The starting design was a 68-residue minibinder set against a transglycosylase SLT domain-containing protein from Aspergillus.

Target sequence: MKPVFFANTLYLLLPVLASAVPVPITGRDVHSEGTNITAQQIIAIAPSSAQSCTNRADKNAPTECADAEQVATNIAKSFDKYQVTSPAEQAAVISLMALESVEFLYNRNKSPGVPGQGTRNMQSPAFNSKYAESLNVAVSSDVAQTLDKLVDNPEWDFGSGAWFLTTQCTADVRSALHAGSDAGWERYITECVQTQVTDKRKEYWQKAVKALGVQSS

Starting binder sequence: MVLEKIIEDPKKGFSRLPERVRAVLREAVEKGAESYTEISYFFDDMVGGDPEAEEAFARFMEKNYPVR

Computed backbone of the complex, before any changes:
């Protein structure tokens, strides 16, 4: 309802028309929805990340654990870097990483594993070579050495999910994902990530949808 | 749950694996592990340091959990 009065001054009309920004909450707009990832949101998606890595870390992988504060900080940086602004895309990336990294406990698939598979989305050695190239990080013919460089920098370790989404997924899949529906997310999993929709993957997705306030459009 | 379906499918070759590898996969199902990474760390904990078992495990995992 617009209580229109006859303030017929042109300058008053311009401020009203320029208020495309939701003016009613001044000063709080800097917390814009979808760009702020908190440790509490990470814990809601990946409850084990609430534990200190001193207590949680695997003795066989002592350097790989990240807690919810580290996760939130570095994932938010990655969404800024790669311009992942859709809450649905953010939920999809976070939930994938939560499953693949075992709630951020690991960043390598080793012993016996797959040498060179890693970073928080556990992408293949081939994709890690492409990712390293995009960062101007020297690619080694020993794929495990390329991975070591990537995981040694937290921004690179947590950046692969957003990089993969924005550079390796088709625009059609991303558009479907933006809708915030389970169907769009299923296309992300099957057509872009190229793995199976499982109950556990969907559970993480639903937790992320809830934690981030994703709305279907 | 994907792993549970895989070990129940006679075409996937679970029954031909060494017992120590089968034990890893059963434990992984029991604990709800569904990623290659998590299952690999179960193998490391339970078997580790066994080249024959490592080779059998790796072939099974590559067939059933192809890396993207």
């Amino acid at each position: 309802m617009k209580p229109v009065f006859f303030a017929n001054t042109l300058y008053l009309l311009l401020p009203v028309l320029a208020s495309a920004v939701p003016v009613p909450i001044t000063g709080r707009d800097v917390h814009s929805e979808g760009t702020n990832i908190t440790a509490q949101q990470i814990i809601a998606i990946a409850p084990s990340s609430a534990q200190s890595c001193t207590n949680r870390a695997d003795k066989n992988a002592p350097t790989e654990c990240a807690d919810a504060e580290q996760v939130a900080t570095n994932i938010a940086k990655s969404f800024d870097k790669y311009q992942v602004t859709s809450p649905a895309e953010q939920a999809a990336v976070i939930s994938l990483m939560a499953l693949e990294s075992v709630e951020f406990l690991y960043n390598r698939n080793k012993s016996p594993g797959v040498p060179g598979q890693g970073t928080r989305n556990m992408q293949s050695p081939a994709f890690n070579s492409k990712y390293a190239e995009s960062l101007n990080v020297a690619v080694s013919s020993d794929v495990a050495q390329t991975l070591d460089k990537l995981v040694d920098n937290p921004e690179w370790d947590f950046g692969s999910g957003a990089w993969f989404l924005t550079t390796q997924c088709t625009a059609d899949v991303r558009s479907a994902l933006h809708a915030g529906s389970d169907a769009g997310w299923e296309r992300y999993i099957t057509e872009c990530v190229q793995t199976q929709v499982t109950d556990k993957r969907k559970e993480y997705w639903q937790k992320a949808v809830k934690a981030l306030g994703v709305q279907s459009s | 749950m994907v792993l549970e379906k895989i070990i129940e499918d006679p075409k996937k070759g679970f029954s031909r694996l060494p017992e120590r590898v089968r034990a890893v996969l059963r434990e992984a199902v029991e604990k709800g592990a569904e990623s290659y990474t998590e299952i690999s760390y179960f193998f490391d904990d339970m078997v580790g340091g066994d080249p024959e078992a490592e080779e059998a495990f790796a072939r099974f995992m590559e067939k059933n959990y192809p890396v993207r």

The binder's third helix lay along the target loop spanning Tyr106 to Val114, and its fourth helix met Pro112 in that loop. Binder Glu38 formed a salt bridge with target Lys200, while the binder's tail hydrogen-bonded to target Ser124. All structures and effects on binding were computed rather than measured.

Each round applied swaps to the baseline, the best design so far. Swapped residues belong to the binder, and the partners they touch belong to the target.

## Round 1: Y36F, F43L, E54D

Tyr36 rested against target Asn109, Gly113 and Val114, while Phe43 and Glu54 touched Pro112. The variant scored below the baseline. Both Pro112 contacts survived, but Phe36 no longer reached Gly113. Trimming three side chains may have loosened the fit around the loop.

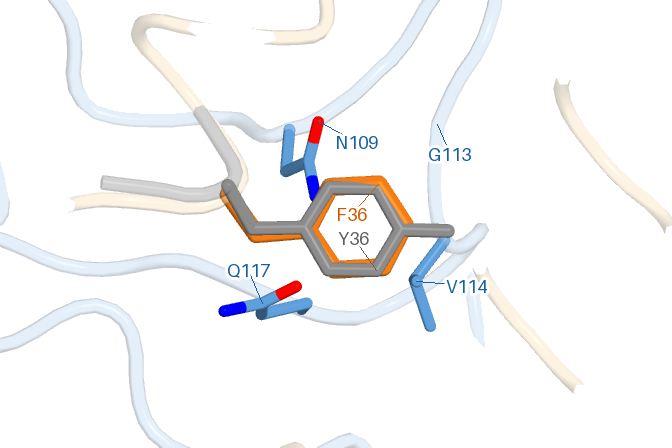
Y36F is shown with the old side chain gray, the new one orange, and target residues, including Asn109, Gly113 and Val114, blue. In every panel, a dashed line is a polar contact in that particular model; some don't hold up in repeat predictions, and the text doesn't count them.

## Round 2: Y41R, F57M

Tyr41 touched target Ala61 and Tyr106 and hydrogen-bonded to Glu64 and the Arg108 backbone; Phe57 met Pro112. Predicted affinity was higher, and both swaps were kept. Arg41 retained the Tyr106 and Arg108 contacts, formed a salt bridge with Glu64 and lay against Lys110 despite their like charges. Met57 stayed on Pro112. The charge pairing may have helped, though neither swap was tested alone.

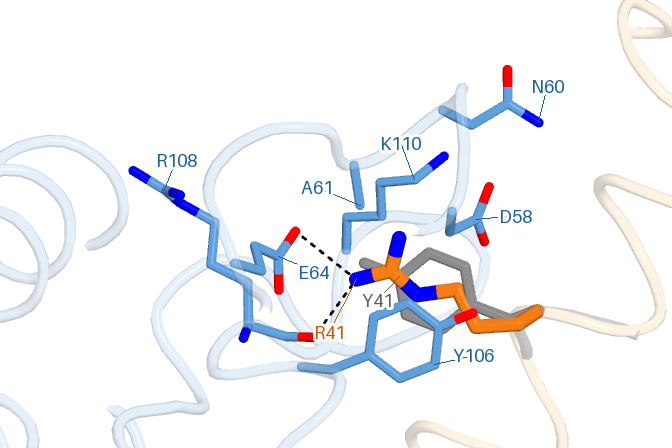
Y41R is shown with target Glu64, Tyr106, Arg108 and Lys110.

## Round 3: R41V, A58G

These swaps removed Arg41, the partner of target Glu64, and Ala58, which touched Pro112 from helix 4. The design ranked lower. Val41 reached only Tyr106, and Gly58 scarcely met Pro112. Lost polar bonds or glycine's weak preference for helices could have been responsible.

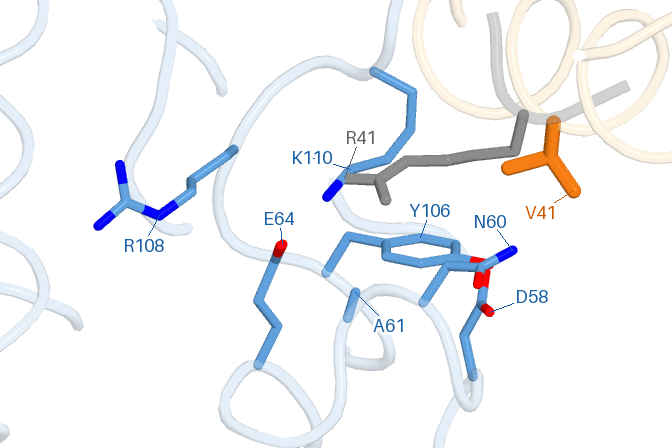
R41V appears beside target Glu64, Tyr106 and Lys110.

## Round 4: V2A, Y36A, E54K

Val2 in helix 1 touched target Gln196, Tyr36 lay along the loop, and Glu54 hydrogen-bonded to Ser111. The combination was predicted to be strongly deleterious. All three replacements only grazed the target, suggesting that too much packing had been lost along with the Ser111 bond.

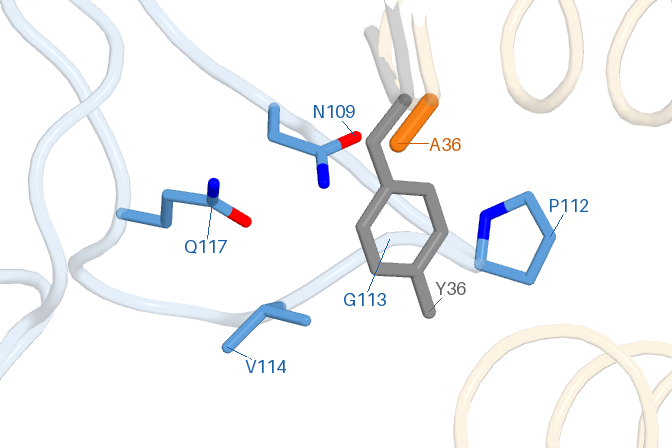
Y36A is drawn with target Asn109, Gly113 and Val114.

## Round 5: R41I

Arg41, which engaged target Glu64, Tyr106, Arg108 and Lys110, was now swapped alone. The variant scored far below the baseline and could not be placed reliably on the target. As with valine, a branched hydrocarbon probably suited this site poorly because it lacked the reach and polar tip of tyrosine or arginine.

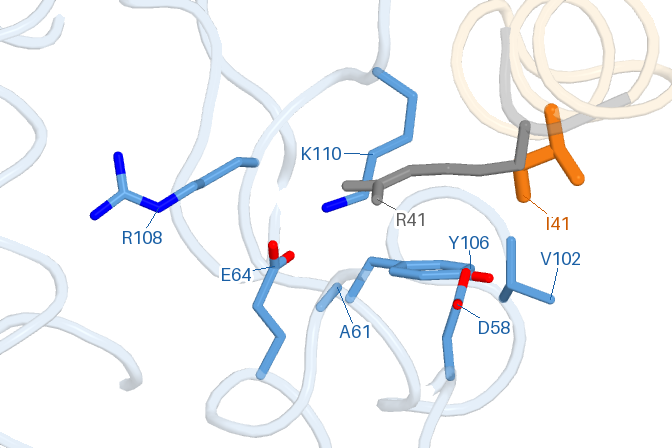
R41I is shown among target Glu64, Tyr106 and Arg108.

## Round 6: S35N

Ser35, in the loop before helix 3, touched target Leu99 and Glu100 and hydrogen-bonded to the latter's backbone. Predicted affinity was much lower with asparagine. No dependable binding arrangement emerged, so crowding by the larger amide remained a conjecture.

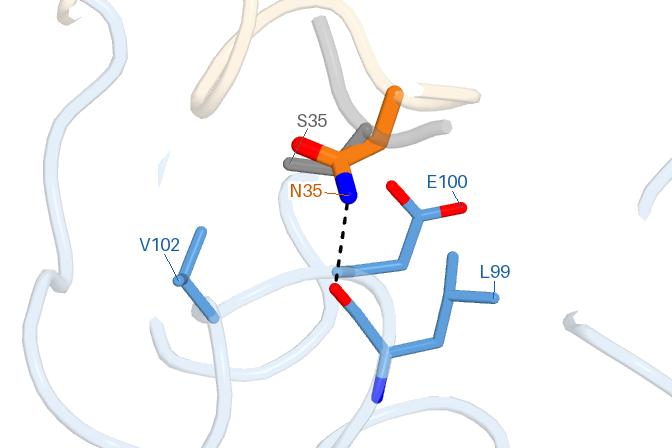
S35N appears with target Leu99, Glu100 and Val102.

## Round 7: E34K, Y36F

Loop residue Glu34 hydrogen-bonded to target Thr198 and leaned on Lys200, while Tyr36 covered Asn109, Gly113 and Val114. The pair was far inferior by the score, and its placement was uncertain. Lys34 may have repelled target Lys200, but that effect could not be separated from the loss of the tyrosine hydroxyl.

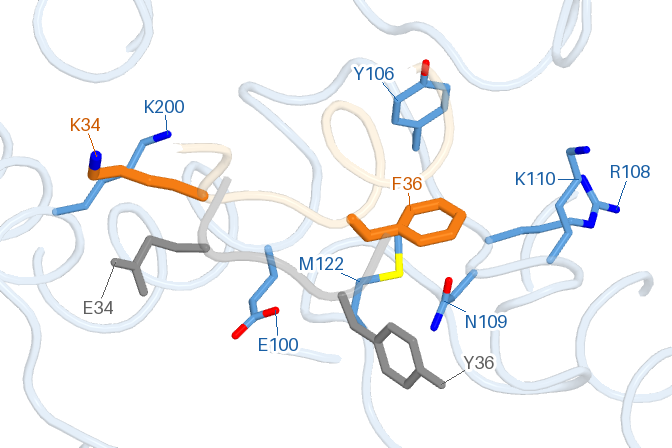
Y36F and E34K are overlaid on the baseline pose with target Asn109 and Lys200.

## Round 8: V2T, Y36W, R68A

Val2 met target Gln196, Tyr36 lay on the loop, and terminal Arg68 touched Val193 and Gln194. This design ranked much lower. Thr2 shifted to Thr198, Trp36 added a hydrogen bond to the Pro112 backbone, and Ala68 kept Val193 but lost Gln194. Binder Thr37 and Ala58 also lost loop contacts, so the bulky indole may have displaced its neighbours.

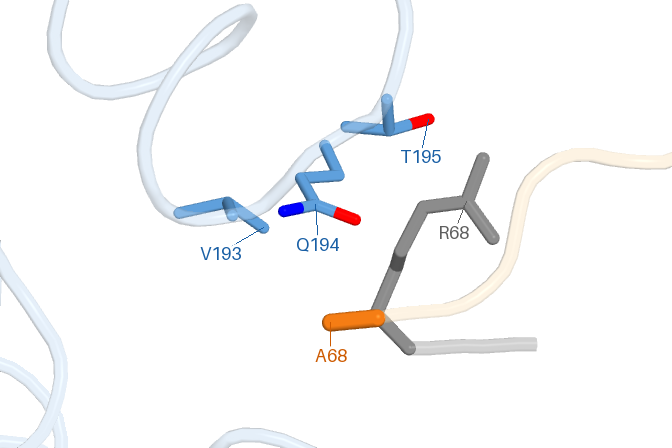
R68A is drawn beside target Val193, Gln194 and Thr195.

## Round 9: T37V

Thr37 in helix 3 sat against target Tyr106, Asn109 and Met122. The swap was predicted to be beneficial and entered the baseline. Valine kept the same partners. It has nearly threonine's shape, with a methyl in place of the hydroxyl, which probably better suited the aromatic ring and methionine beside it.

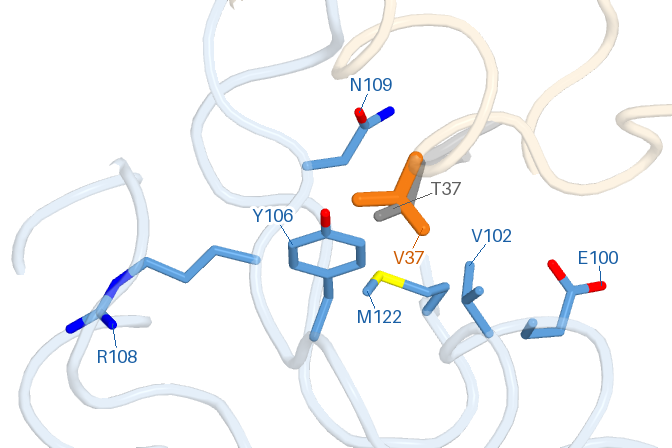
T37V is shown with target Tyr106, Asn109 and Met122.

## Round 10: F43Y, M57L

Phe43 and Met57 met target Pro112 from helices 3 and 4. Together the swaps scored far below the baseline. Both new residues still touched the proline, so the contacts did not explain the drop.

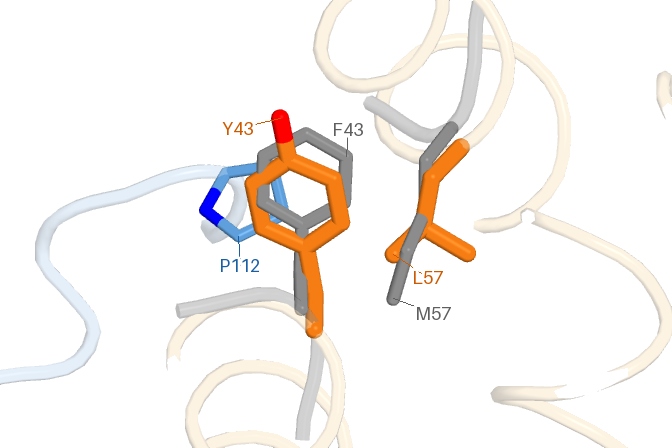
F43Y and M57L appear with target Pro112.

## Round 11: V37Y

Val37 nestled among target Tyr106, Asn109 and Met122. With tyrosine there, predicted affinity was far lower, and no trustworthy complex was obtained. A site that accepted threonine and valine probably had no room for an aromatic ring.

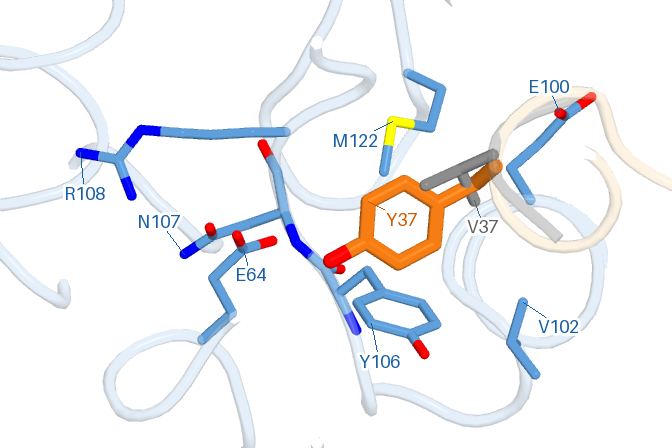
V37Y is overlaid on the baseline pose near target Val102, Tyr106 and Met122.

## Round 12: E34D, S35V, V37A

Glu34 bonded to target Thr198, Ser35 touched Leu99 and Glu100, and Val37 occupied the site by Met122. The variant ranked far lower, with its position unresolved. Shorter side chains at 34 and 37 or extra bulk at 35 could each have spoiled the fit.

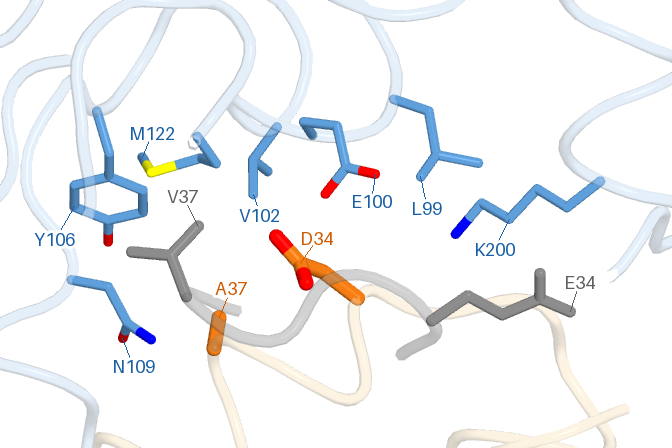
V37A and E34D are overlaid on the baseline pose with target Tyr106, Met122 and Lys200.

## Round 13: A58S, V67I, R68A

Ala58 touched target Pro112, Val67 met Gln117 and Ser124, and Arg68 bonded to Ser124 while lying along Val193 to Thr195. The result was superior by the score, and all three swaps were carried forward. Ser58 added a hydrogen bond to the Gly113 backbone, and Ile67 kept valine's partners. Ala68 preserved the backbone pairing with Ser124 and settled against Phe164 and Val193. The new bond and nonpolar packing may both have helped, but no swap was isolated, and R68A had also been part of the much poorer round 8 design.

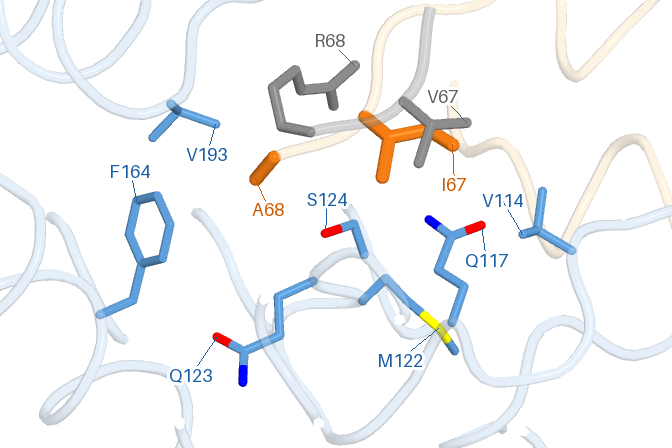
R68A and V67I are shown with target Gln117, Ser124, Phe164 and Val193.

## Round 14: V2Q, D44L, E54D

Val2 touched target Gln196, Asp44 in helix 3 sat near the like-charged target Asp58, and Glu54 engaged Ser111 and Pro112. The set was predicted to be highly deleterious. Gln2 kept Gln196, Leu44 reached Pro112, and Asp54 still bonded to Ser111. However, binder Arg41 lost its hold on Lys110 and Ser111, which may have outweighed any relief of repulsion.

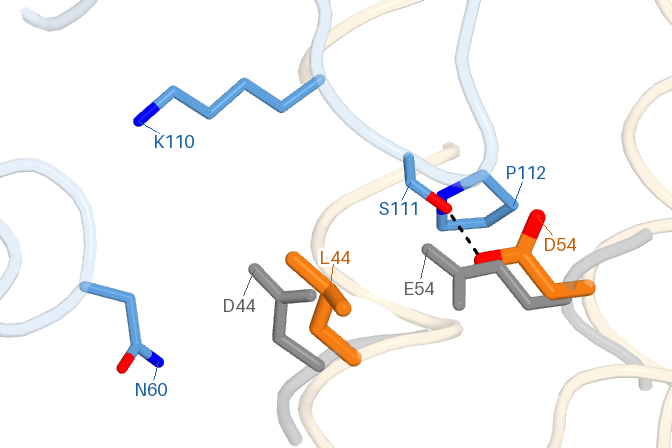
E54D and D44L appear beside target Lys110, Ser111 and Pro112.

## Round 15: V2Q, Y36W, P66L

Val2 and tail residue Pro66 touched target Gln196 and Thr195 respectively, while Tyr36 lay on the loop. The design scored below the baseline. Leu66 kept its partner, and Gln2 and Trp36 gained hydrogen bonds to Thr195 and the Pro112 backbone. Binder Ser40 and Arg41 lost theirs to Asn109 and Lys110, perhaps an unfavourable exchange.

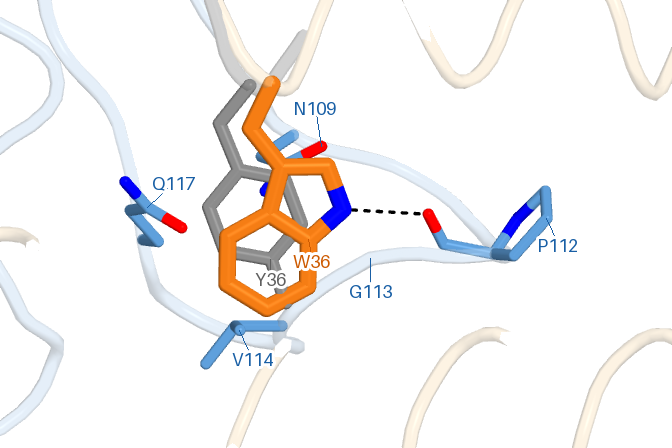
Y36W is drawn with target Asn109, Pro112 and Val114.

## Round 16: Y36W, D44L

Tyr36 contacted target Asn109, Gly113 and Val114, and Asp44 remained near target Asp58. Predicted affinity was much lower. Trp36 again bonded to the Pro112 backbone, while Leu44 only brushed the loop. Binder Ser40 and Arg41 lost the same bonds as in round 15, suggesting that tryptophan altered how helix 3 was seated.

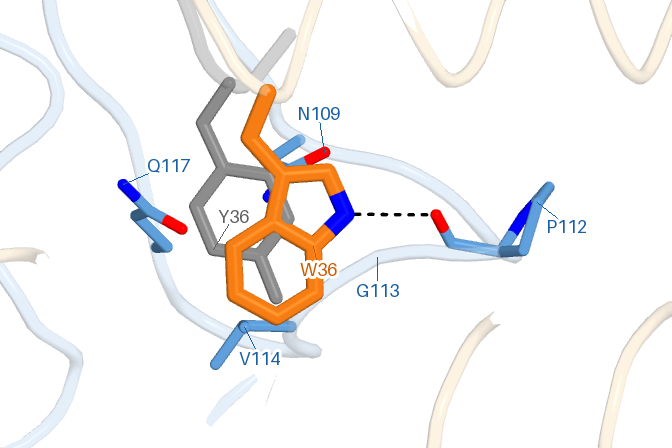
Y36W appears among target Pro112, Gly113 and Gln117.

## Round 17: E34D, E54Q, A68R

Glu34 and Glu54 hydrogen-bonded to target Thr198 and Ser111 respectively, and Ala68 touched Phe164 and Val193. By the score, the variant was greatly inferior, and its pose was unreliable. Arginine had been tolerated at 68 earlier, which cast some suspicion on the glutamate swaps without settling the cause.

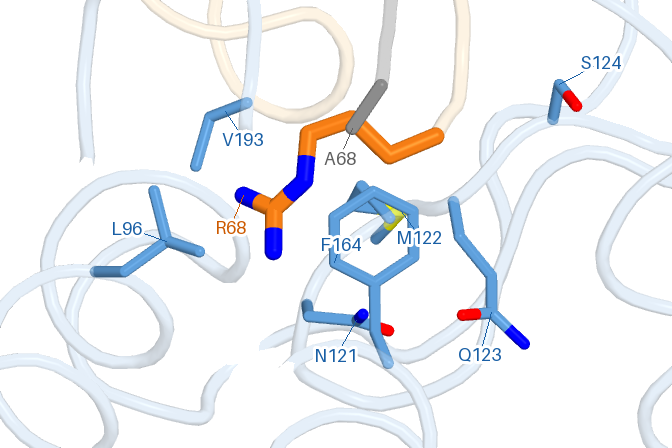
A68R is overlaid on the baseline pose with target Ser124, Phe164 and Val193.

## Round 18: F43W, S58E, A68L

Phe43 and Ser58 touched target Pro112, with Ser58 also bonding to Gly113, while Ala68 met Phe164 and Val193. The design ranked far lower and gave no convincing complex. Every swap added bulk, making crowding a plausible cause.

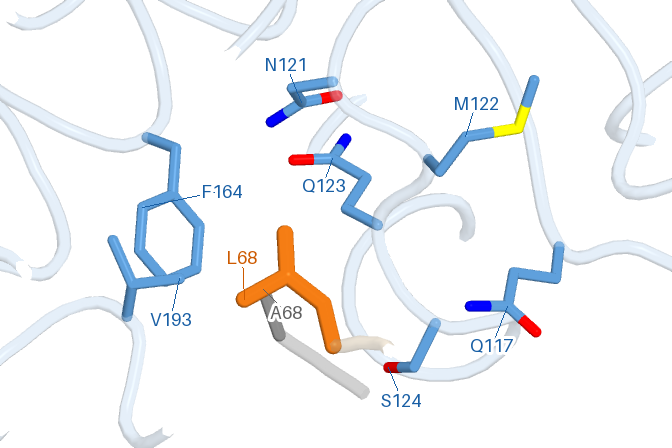
A68L is shown near target Ser124, Phe164 and Val193.

## The resulting design

The round 13 design was the best overall. It carried T37V, Y41R, F57M, A58S, V67I and R68A, scored far above the start, and had a confidently predicted interface.

Final binder sequence: MVLEKIIEDPKKGFSRLPERVRAVLREAVEKGAESYVEISRFFDDMVGGDPEAEEAMSRFMEKNYPIA

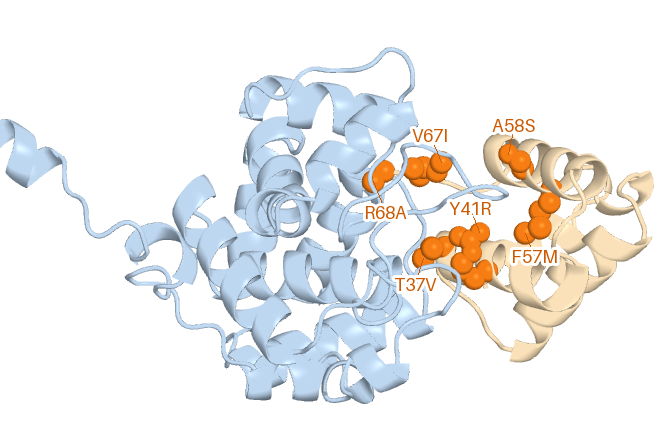
The whole final complex is shown with the target pale blue, the binder pale orange, and side chains that differ from the start as orange spheres.

## What the target wanted

The predictions favoured a close fit to the target loop from Tyr106 to Val114. Single swaps gave the clearest guidance: a compact nonpolar valine at binder position 37, a small serine at 35, and a long side chain with a polar tip at 41. In the final model, Arg41 touched target Tyr106 and bonded to the Lys110 and Ser111 backbones, so its earlier salt bridge appeared dispensable.

Grouped swaps more tentatively favoured binder Tyr36 on that loop, Phe43 and Met57 around target Pro112, and Glu54 and Ser58 bonding to either side of the proline. Binder Glu34 and the unvaried Glu38 supplied acidic groups beside target Lys200. The preferred tail ended in nonpolar Ile67 and Ala68 and kept its backbone bond to target Ser124.

The predictions argued against extra bulk at binder positions 35 and 37 and branched hydrocarbons at 41. Every combination that replaced binder Glu34, Tyr36, Phe43, Asp44 or Glu54 also ranked lower, even when it added a hydrogen bond or removed an apparent charge clash.